# Designing a minibinder for a DUF3168 protein

Target, the DUF3168 domain-containing protein from Rhodoplanes roseus: MAAKSRSRSRKRSNRPMSDGLAVQLQTAVVARLRAAPAVVALCPADQIVDRSSRPETDVLVVVGEDQIVREDVTLADNYMHAFITLHLWHKAEDLRLVKNLADAVRSALRSGVTIGGGEVSQWRFQGSRFLRDPGGEYAHAVVTFESLIAEAVS

Starting binder: GFEFEFDSTTEEGFEEAEREAREYIRELEAGELTEEERITVEHHKRLFEEEFAYMRRMFERLDR

A model of the two together, with the target as the first chain:
């Protein structure tokens, strides 16, 4: 009868070397969108990505360019502002389809996301822009959200 | 929030969008800003600067 060793904290608690708060937010947003039926109906899950990319297919959603800014006025030194920017592309001559996609994305993210590294609060839609990219082949939307993060204290 | 819609398939459309964004930022900066508002405005400036740089690169490729 071999007892399984219980998980023991290694000597110094390793922060996950792979993921800071900005990456955790990006990952959580991608996962939420890939799980949202209204979004996936308009943009296949494999076209919802978290890396810098430009469209080569009919539709693409890029979750990227998030920014974390520490708020100096809080008593807790672990509060931060987060900005999350999404780029949506749809191959089309007008903005209708990309506006429909933006609505689906905004609805899927209405209440924000959960991450392990902190508590996300005051999530809100900040704004959007709709344009046609140079060359005229793609309709493009830029959608931005803002929130506060209370970082978990180690 | 804000919502903008503009035509950037031509250089004239892009220049108009750039001018509108810069005016918007100028108006926000002219007011008294709380620290939270200043942080948000600085984010908008960075976002617009990156967008404008992207658009210029796209137009340069089309000129080839």
């Amino acid at each position: 009868m071999a007892a399984k060793s219980r998980s023991r904290s290694r000597k110094r608690s390793n922060r996950p070397m792979s993921d800071g708060l900005a990456v955790q937010l990006q990952t959580a947003v991608v996962a939420r969108l890939r799980a949202a039926p209204a979004v996936v109906a308009l943009c296949p899950a494999d076209q919802i990505v978290d890396r810098s990319s430009r469209p080569e297919t009919d539709v693409l959603v890029v979750v990227g360019e998030d920014q974390i800014v520490r708020e100096d006025v809080t008593l807790a030194d672990n509060y931060m502002h987060a900005f999350i920017t999404l780029h949506l592309w749809h191959k089309a001559e007008d903005l209708r389809l990309v506006k429909n996609l933006a609505d689906a994305v905004r609805s899927a993210l209405r209440s924000g996301v959960t991450i392990g590294g902190g508590e996300v609060s005051q999530w809100r839609f900040q704004g959007s822009r709709f344009l046609r990219d140079p060359g005229g082949e793609y309709a493009h939307a830029v959608v931005t959200f803002e929130s506060l993060i209370a970082e978990a204290v180690s | 929030g804000f919502e903008f819609e503009f035509d950037s398939t031509t250089e004239e459309g892009f220049e108009e969008a750039e001018r509108e964004a810069r005016e918007y930022i100028r108006e926000l900066e002219a007011g008294e800003l709380t620290e939270e508002e200043r942080i948000t405005v600085e984010h908008h400036k960075r976002l617009f600067e990156e967008e404008f740089a992207y658009m210029r690169r796209m137009f340069e490729r089309l000129d080839r």

All structures and binding effects described here are computed predictions rather than measurements.

## Mutant 1: E5->Q/E35->L

Problem: Binder E5 touches target L95 and forms a salt bridge with target K99, while binder E35 sits near the like-charged target D72. What does neutralizing both do?

Solution: The mutant ranks worse than the start. No reliable binding arrangement emerges, so the lost salt bridge is only a suspect.

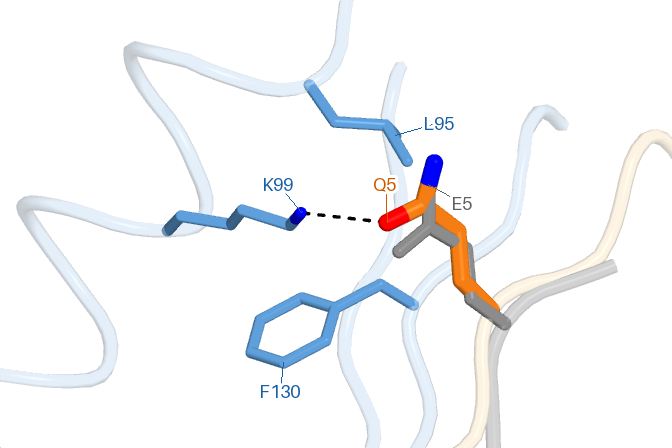
E5->Q, with the old side chain gray, the new one orange, and target L95, K99 and F130 blue. The close-ups each come from a single predicted structure, whose polar contacts are dashed; some don't hold up in repeat predictions, and the text doesn't count them.

## Mutant 2: E36->D/E51->M

Problem: On the binder's second helix, E36 touches target H81 near target E71, and E51 pairs with target R129. Does shortening one and neutralizing the other matter?

Solution: The ranking holds about level, and the start is retained. D36 hydrogen-bonds to target H81, though the like charge remains nearby. M51 still leans on target R129, suggesting that this salt bridge is dispensable.

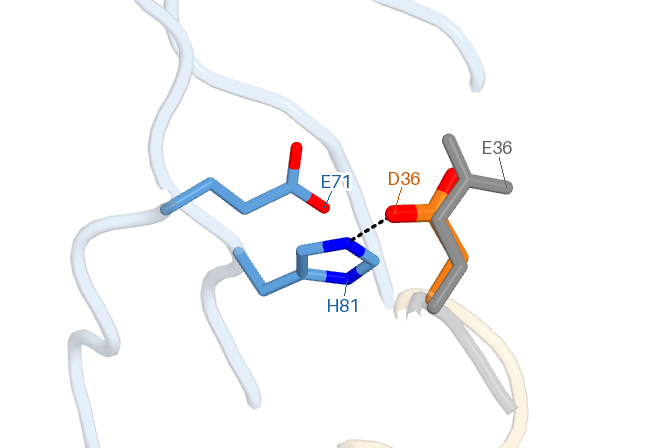
E36->D beside target E71 and H81.

## Mutant 3: E3->H/H43->I

Problem: Binder E3 forms a salt bridge with target R106, and binder H43 hydrogen-bonds to target Q67 while touching target F83. How do these replacements fare?

Solution: They are expected to hurt. The binder cannot be placed with confidence, and either lost polar interaction could be responsible.

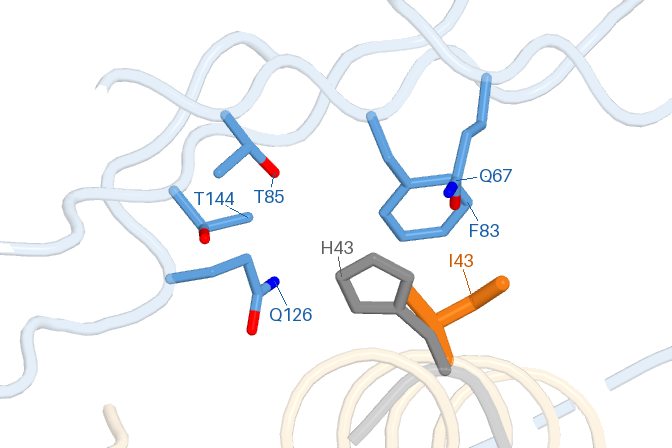
H43->I near target Q67, F83 and T85.

## Mutant 4: F6->Y

Problem: In the binder's strand, F6 rests on target R129 and pairs its backbone with target F130. What does a hydroxyl add?

Solution: Predicted binding hardly changes. Y6 also reaches target L131, but binder S8 and Y54 lose hydrogen bonds, perhaps cancelling the gain.

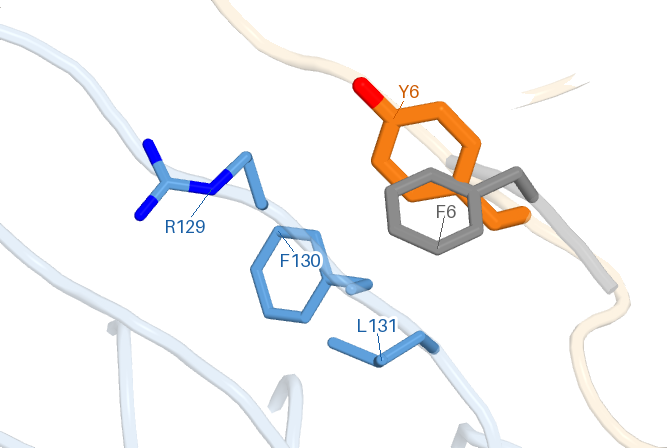
F6->Y alongside target R129, F130 and L131.

## Mutant 5: E36->N/H43->Y

Problem: Binder E36 lies by target E71 and H81, and binder H43 meets target Q67 and F83. What do an amide and a larger ring do?

Solution: They rank about even with the start. N36 hydrogen-bonds to target E71, and Y43 to target T85 while covering target Q67, F83 and T144. Losses elsewhere, including binder S8's hydrogen bond, may offset this.

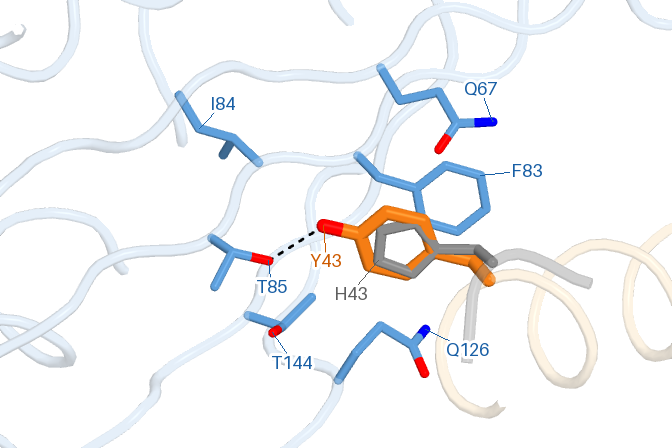
H43->Y among target Q67, F83, T85 and T144.

## Mutant 6: H43->T/F48->E

Problem: Binder H43 contacts target Q67 and F83, and binder F48 lies against target R129. Can threonine and glutamate replace these rings?

Solution: The mutant ranks far worse, with no dependable model of the complex. Glutamate could in principle pair with arginine, but ring packing at one or both sites probably matters more.

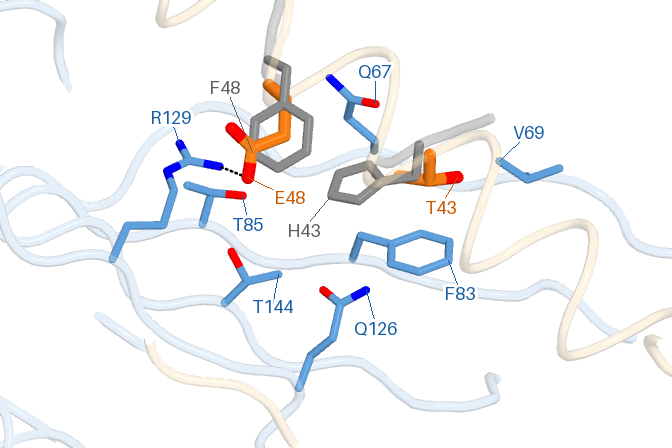
H43->T/F48->E with target Q67, F83 and R129.

## Mutant 7: L47->Q

Problem: Binder L47, on the second helix, touches target T85 and R129. How does a polar side chain fare here?

Solution: The effect is roughly neutral. Q47 trades that packing for a hydrogen bond to target T144, apparently an even exchange.

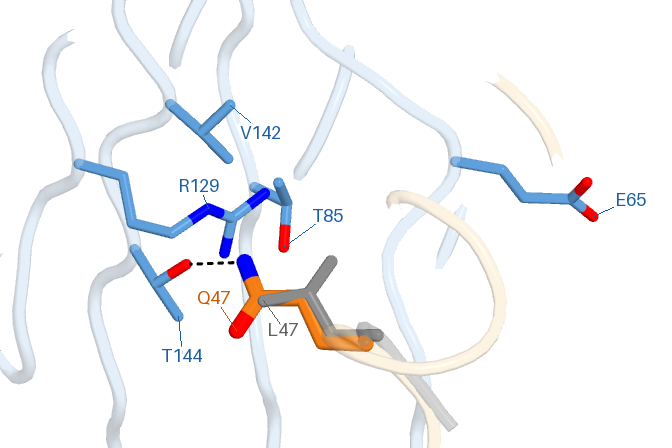
L47->Q near target T85, R129 and T144.

## Mutant 8: S8->W/E35->Y

Problem: Binder loop residue S8 hydrogen-bonds to the backbone of target R132, and binder E35 neighbours target D72. What follows from two aromatic swaps?

Solution: The mutant is predicted to bind more weakly, so the start remains the best design so far. Tryptophan may crowd the loop, but the binder's placement is too uncertain to tell.

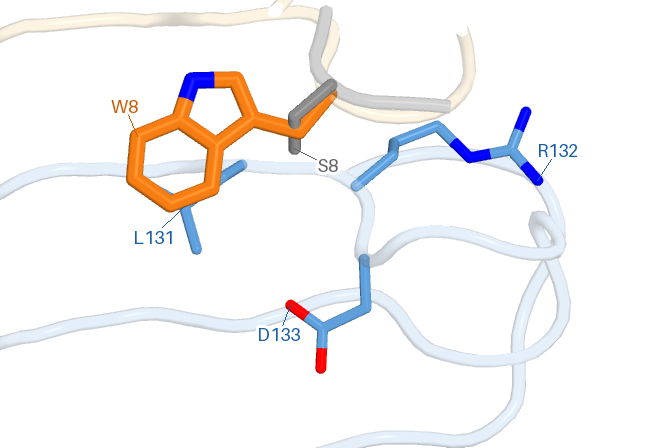
S8->W beside target L131, R132 and D133.

## Mutant 9: F2->Y/H44->N

Problem: Binder F2 pairs its backbone with target Q126 and S128 and touches target G127, while binder H44 rests on target Q126. What do tyrosine and asparagine change?

Solution: The modelled interface improves, and both swaps carry forward. Y2 keeps the strand pairing and spreads across target Q126 to S128, while N44's amide hydrogen-bonds to target Q126. Either could supply the gain.

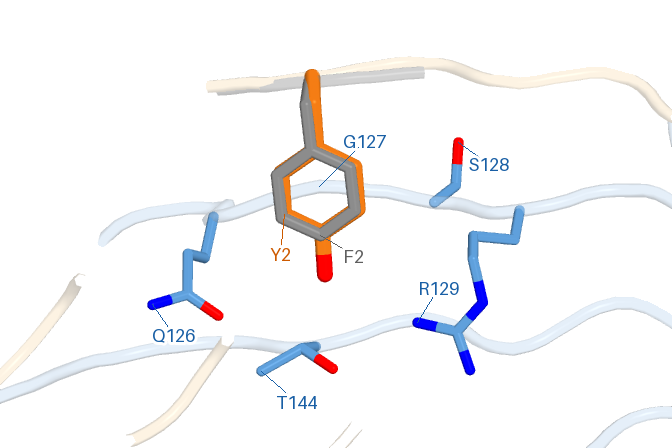
F2->Y along target Q126, G127 and S128.

## Mutant 10: T40->S

Problem: Binder T40 nestles against target F83, Q126 and E146, hydrogen-bonding to the last. Does its methyl group matter?

Solution: Serine ranks worse than the best design so far. It hydrogen-bonds to target Q126 and E146 but loses the packing, which the methyl probably provides.

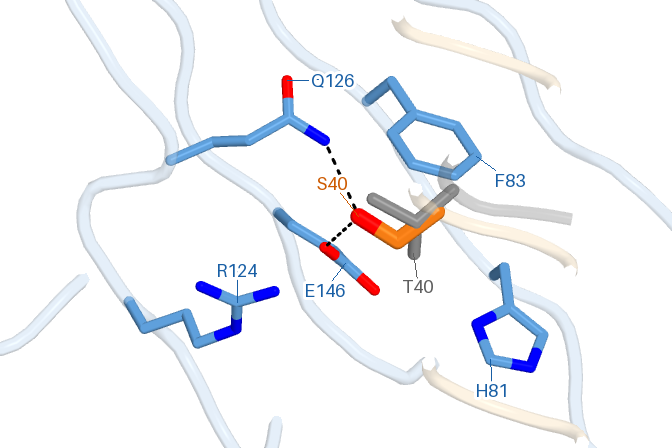
T40->S among target F83, Q126 and E146.

## Mutant 11: Y2->K/E3->Q

Problem: Binder Y2 lies along target Q126 to S128, and binder E3 pairs with target R106. How does a more positive strand fare?

Solution: The modelled interface deteriorates. K2 loses the ring's packing and the backbone bond to target Q126, and Q3 only grazes target R106. Either loss could loosen the strand.

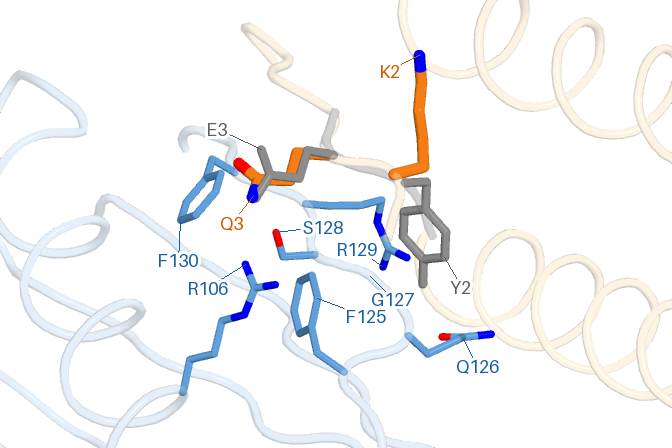
Y2->K/E3->Q with target R106, Q126 and S128.

## Mutant 12: E51->T

Problem: In the best design so far, binder E51 only brushes target H87, R129 and V142. What does threonine do there?

Solution: It is expected to hurt greatly, and no trustworthy placement emerges. The sparse contacts do not explain this. Since methionine is tolerated in mutant 2, threonine's short, branched shape may suit this helix poorly.

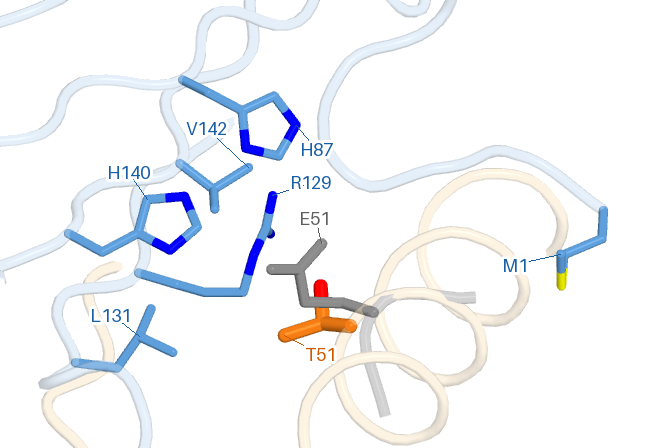
E51->T near target H87, R129 and V142.

## Mutant 13: Y2->L/E5->K

Problem: Binder Y2 covers target Q126 to S128, and binder E5 touches target L95 and F130 while pairing with target K99. What follows from removing the ring and reversing the charge?

Solution: Predicted binding is far weaker, and the bound position is uncertain. K5 plausibly repels target K99, though the missing ring may contribute.

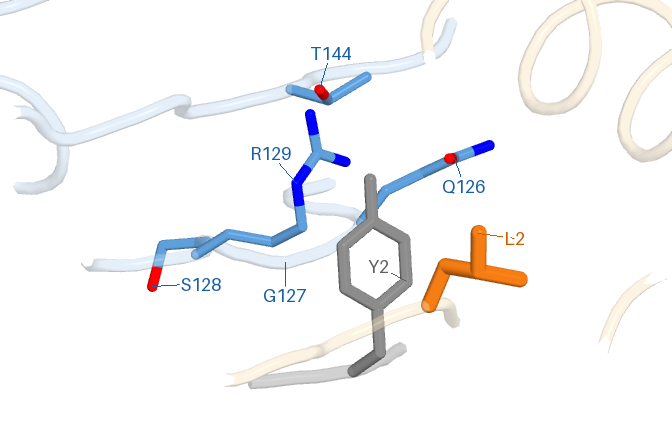
Y2->L beside target Q126, G127 and S128.

## Mutant 14: Y54->W

Problem: Binder Y54 makes only glancing contact with target R54. Does a larger ring make a difference?

Solution: The ranking barely moves, so tyrosine stays. W54 settles against target R54 and D133, but this added contact seems to count for little.

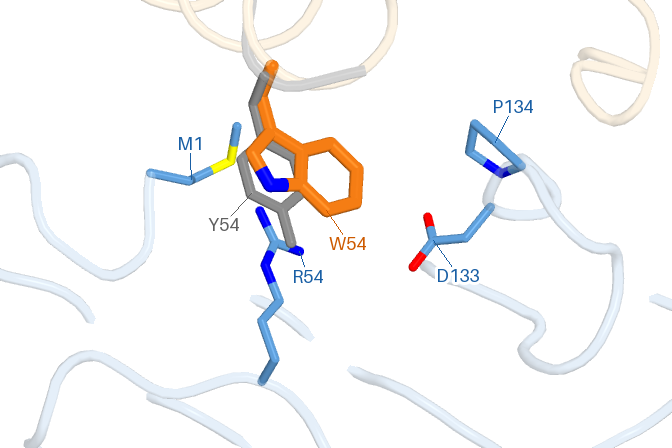
Y54->W near target R54, D133 and P134.

## Mutant 15: T40->D

Problem: Binder T40 touches target F83 and Q126 and hydrogen-bonds to target E146. How does aspartate compare?

Solution: It ranks far worse. D40 still touches target F83 and hydrogen-bonds to target Q126, but its charge sits beside target E146. Repulsion likely replaces the hydrogen bond there.

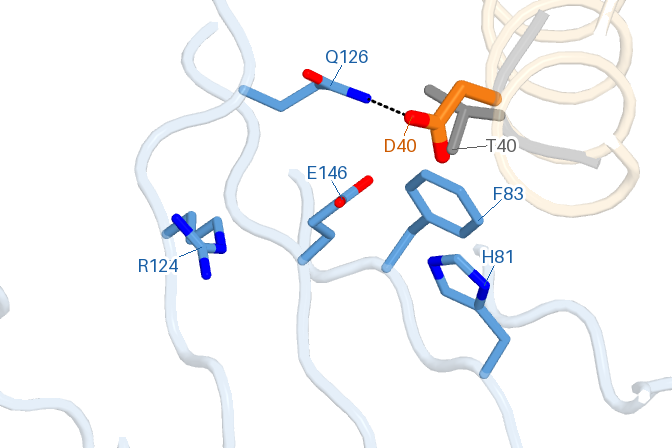
T40->D among target F83, Q126 and E146.

## Mutant 16: M55->Y/F59->L

Problem: Binder M55 and F59 both press on target P134, and M55 also meets target L131. Can the aromatic ring move one helical turn?

Solution: The pair is expected to hurt. Y55 keeps its packing and adds hydrogen bonds to target D133 and H140, but L59 scarcely reaches target P134. That loss, or binder R46's lost bond to target Q67, may outweigh them.

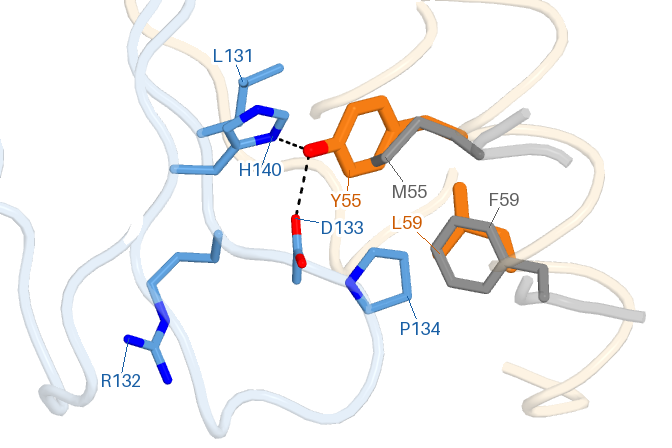
M55->Y/F59->L around target L131, D133, P134 and H140.

## Mutant 17: S8->A

Problem: Binder S8 hydrogen-bonds to the backbone of target R132. What happens without its hydroxyl?

Solution: The mutant is predicted to bind more tightly and becomes the best design so far. Binder A8 and F6 both form backbone-to-backbone bonds with target R132, suggesting that a small nonpolar residue lets the strand pairing extend.

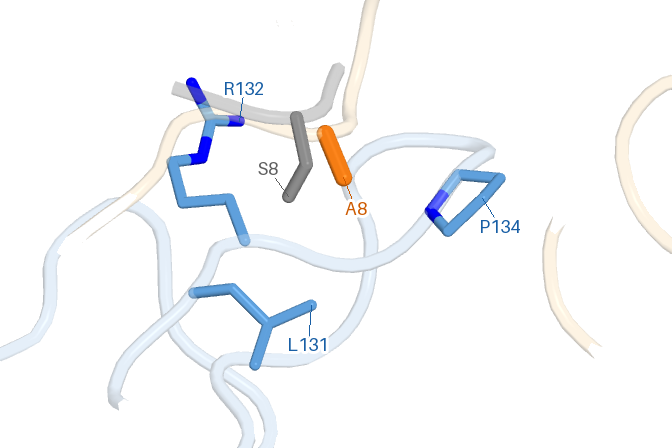
S8->A beside target L131, R132 and P134.

## Mutant 18: T9->S/A21->H

Problem: Binder loop residue T9 touches target R132, while A21, on the binder's first helix, has no lasting target contact. What do these swaps bring?

Solution: The mutant ranks better, and both are kept. S9 adds a backbone bond to target R132, H21 reaches target R129, and binder D7 now touches target R132. Further backbone pairing, new packing or both may be responsible.

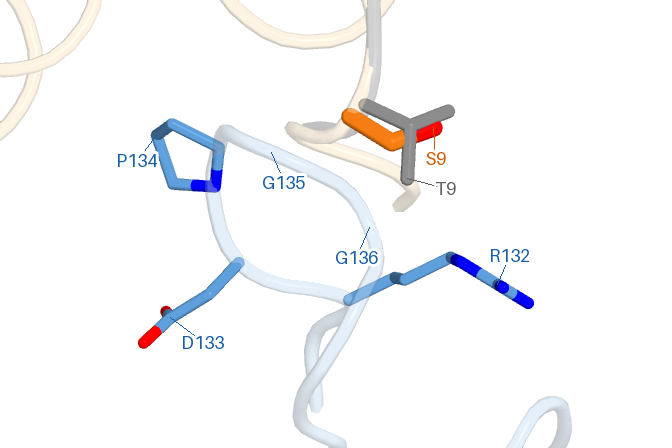
T9->S near target R132, P134 and G136.

## Mutant 19: E36->F

Problem: Binder E36 still touches target H81 near the like-charged target E71. What does an uncharged ring do?

Solution: The ranking is essentially unchanged, so E36 stays. F36 contacts target H81, E146 and L148, while binder D7 leaves target R132. Alongside mutants 2 and 5, this suggests a tolerant position.

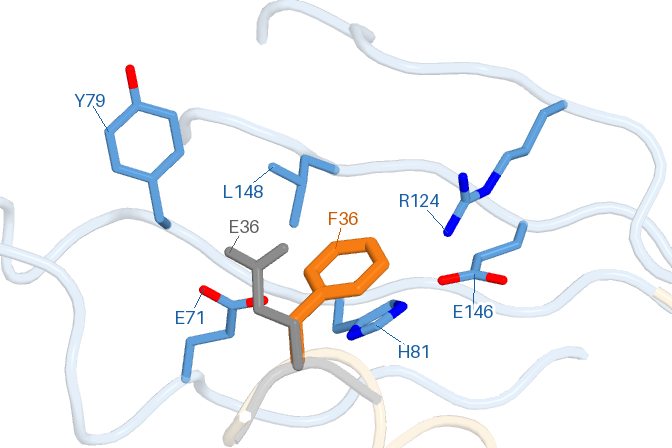
E36->F among target E71, H81, E146 and L148.

## What the predictions favor

The overall best is mutant 18, which carries F2->Y/S8->A/T9->S/A21->H/H44->N. It ranks far better than the start, with a confidently modelled interface.

Final binder: GYEFEFDASTEEGFEEAEREHREYIRELEAGELTEEERITVEHNKRLFEEEFAYMRRMFERLDR

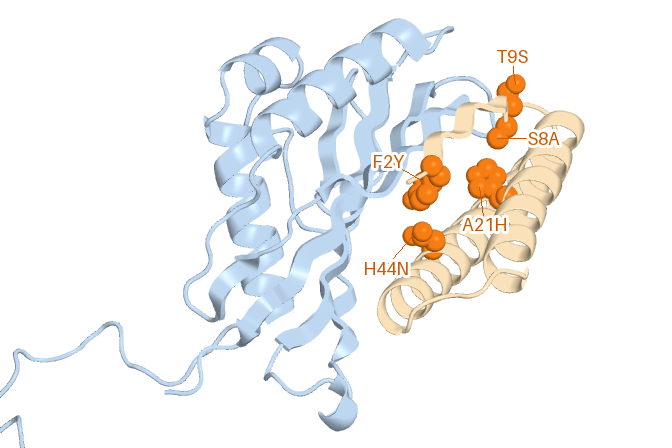
The final complex, with the target pale blue, the binder pale orange and the changed side chains as orange spheres.

The predictions favor a binder strand and loop that pair with the target backbone from Q126 to R132. On the binder, that suggests aromatic residues at 2, 4 and 6, an acid at 5 facing target K99, and small residues at 8 and 9. Of the retained swaps, only S8->A is tested alone.

Along the binder's second helix, they favor I39, T40 and a ring at 43 over target F83, with T40 also bonding to target E146 and N44 to target Q126. Binder rings at 21 and 48 meet target R129, and nonpolar M55, M58, F59 and L62 cover target P134. Binder positions 36, 47 and 54 appear more forgiving.

In the binder, the predictions argue against serine or aspartate at 40 and threonine at 51. Less certainly, because the swaps come in pairs, they disfavor losing the acid at 3 or 5, adding bulk at 8, placing hydrophobic residues at 35, and removing the rings at 2, 43, 48 or 59.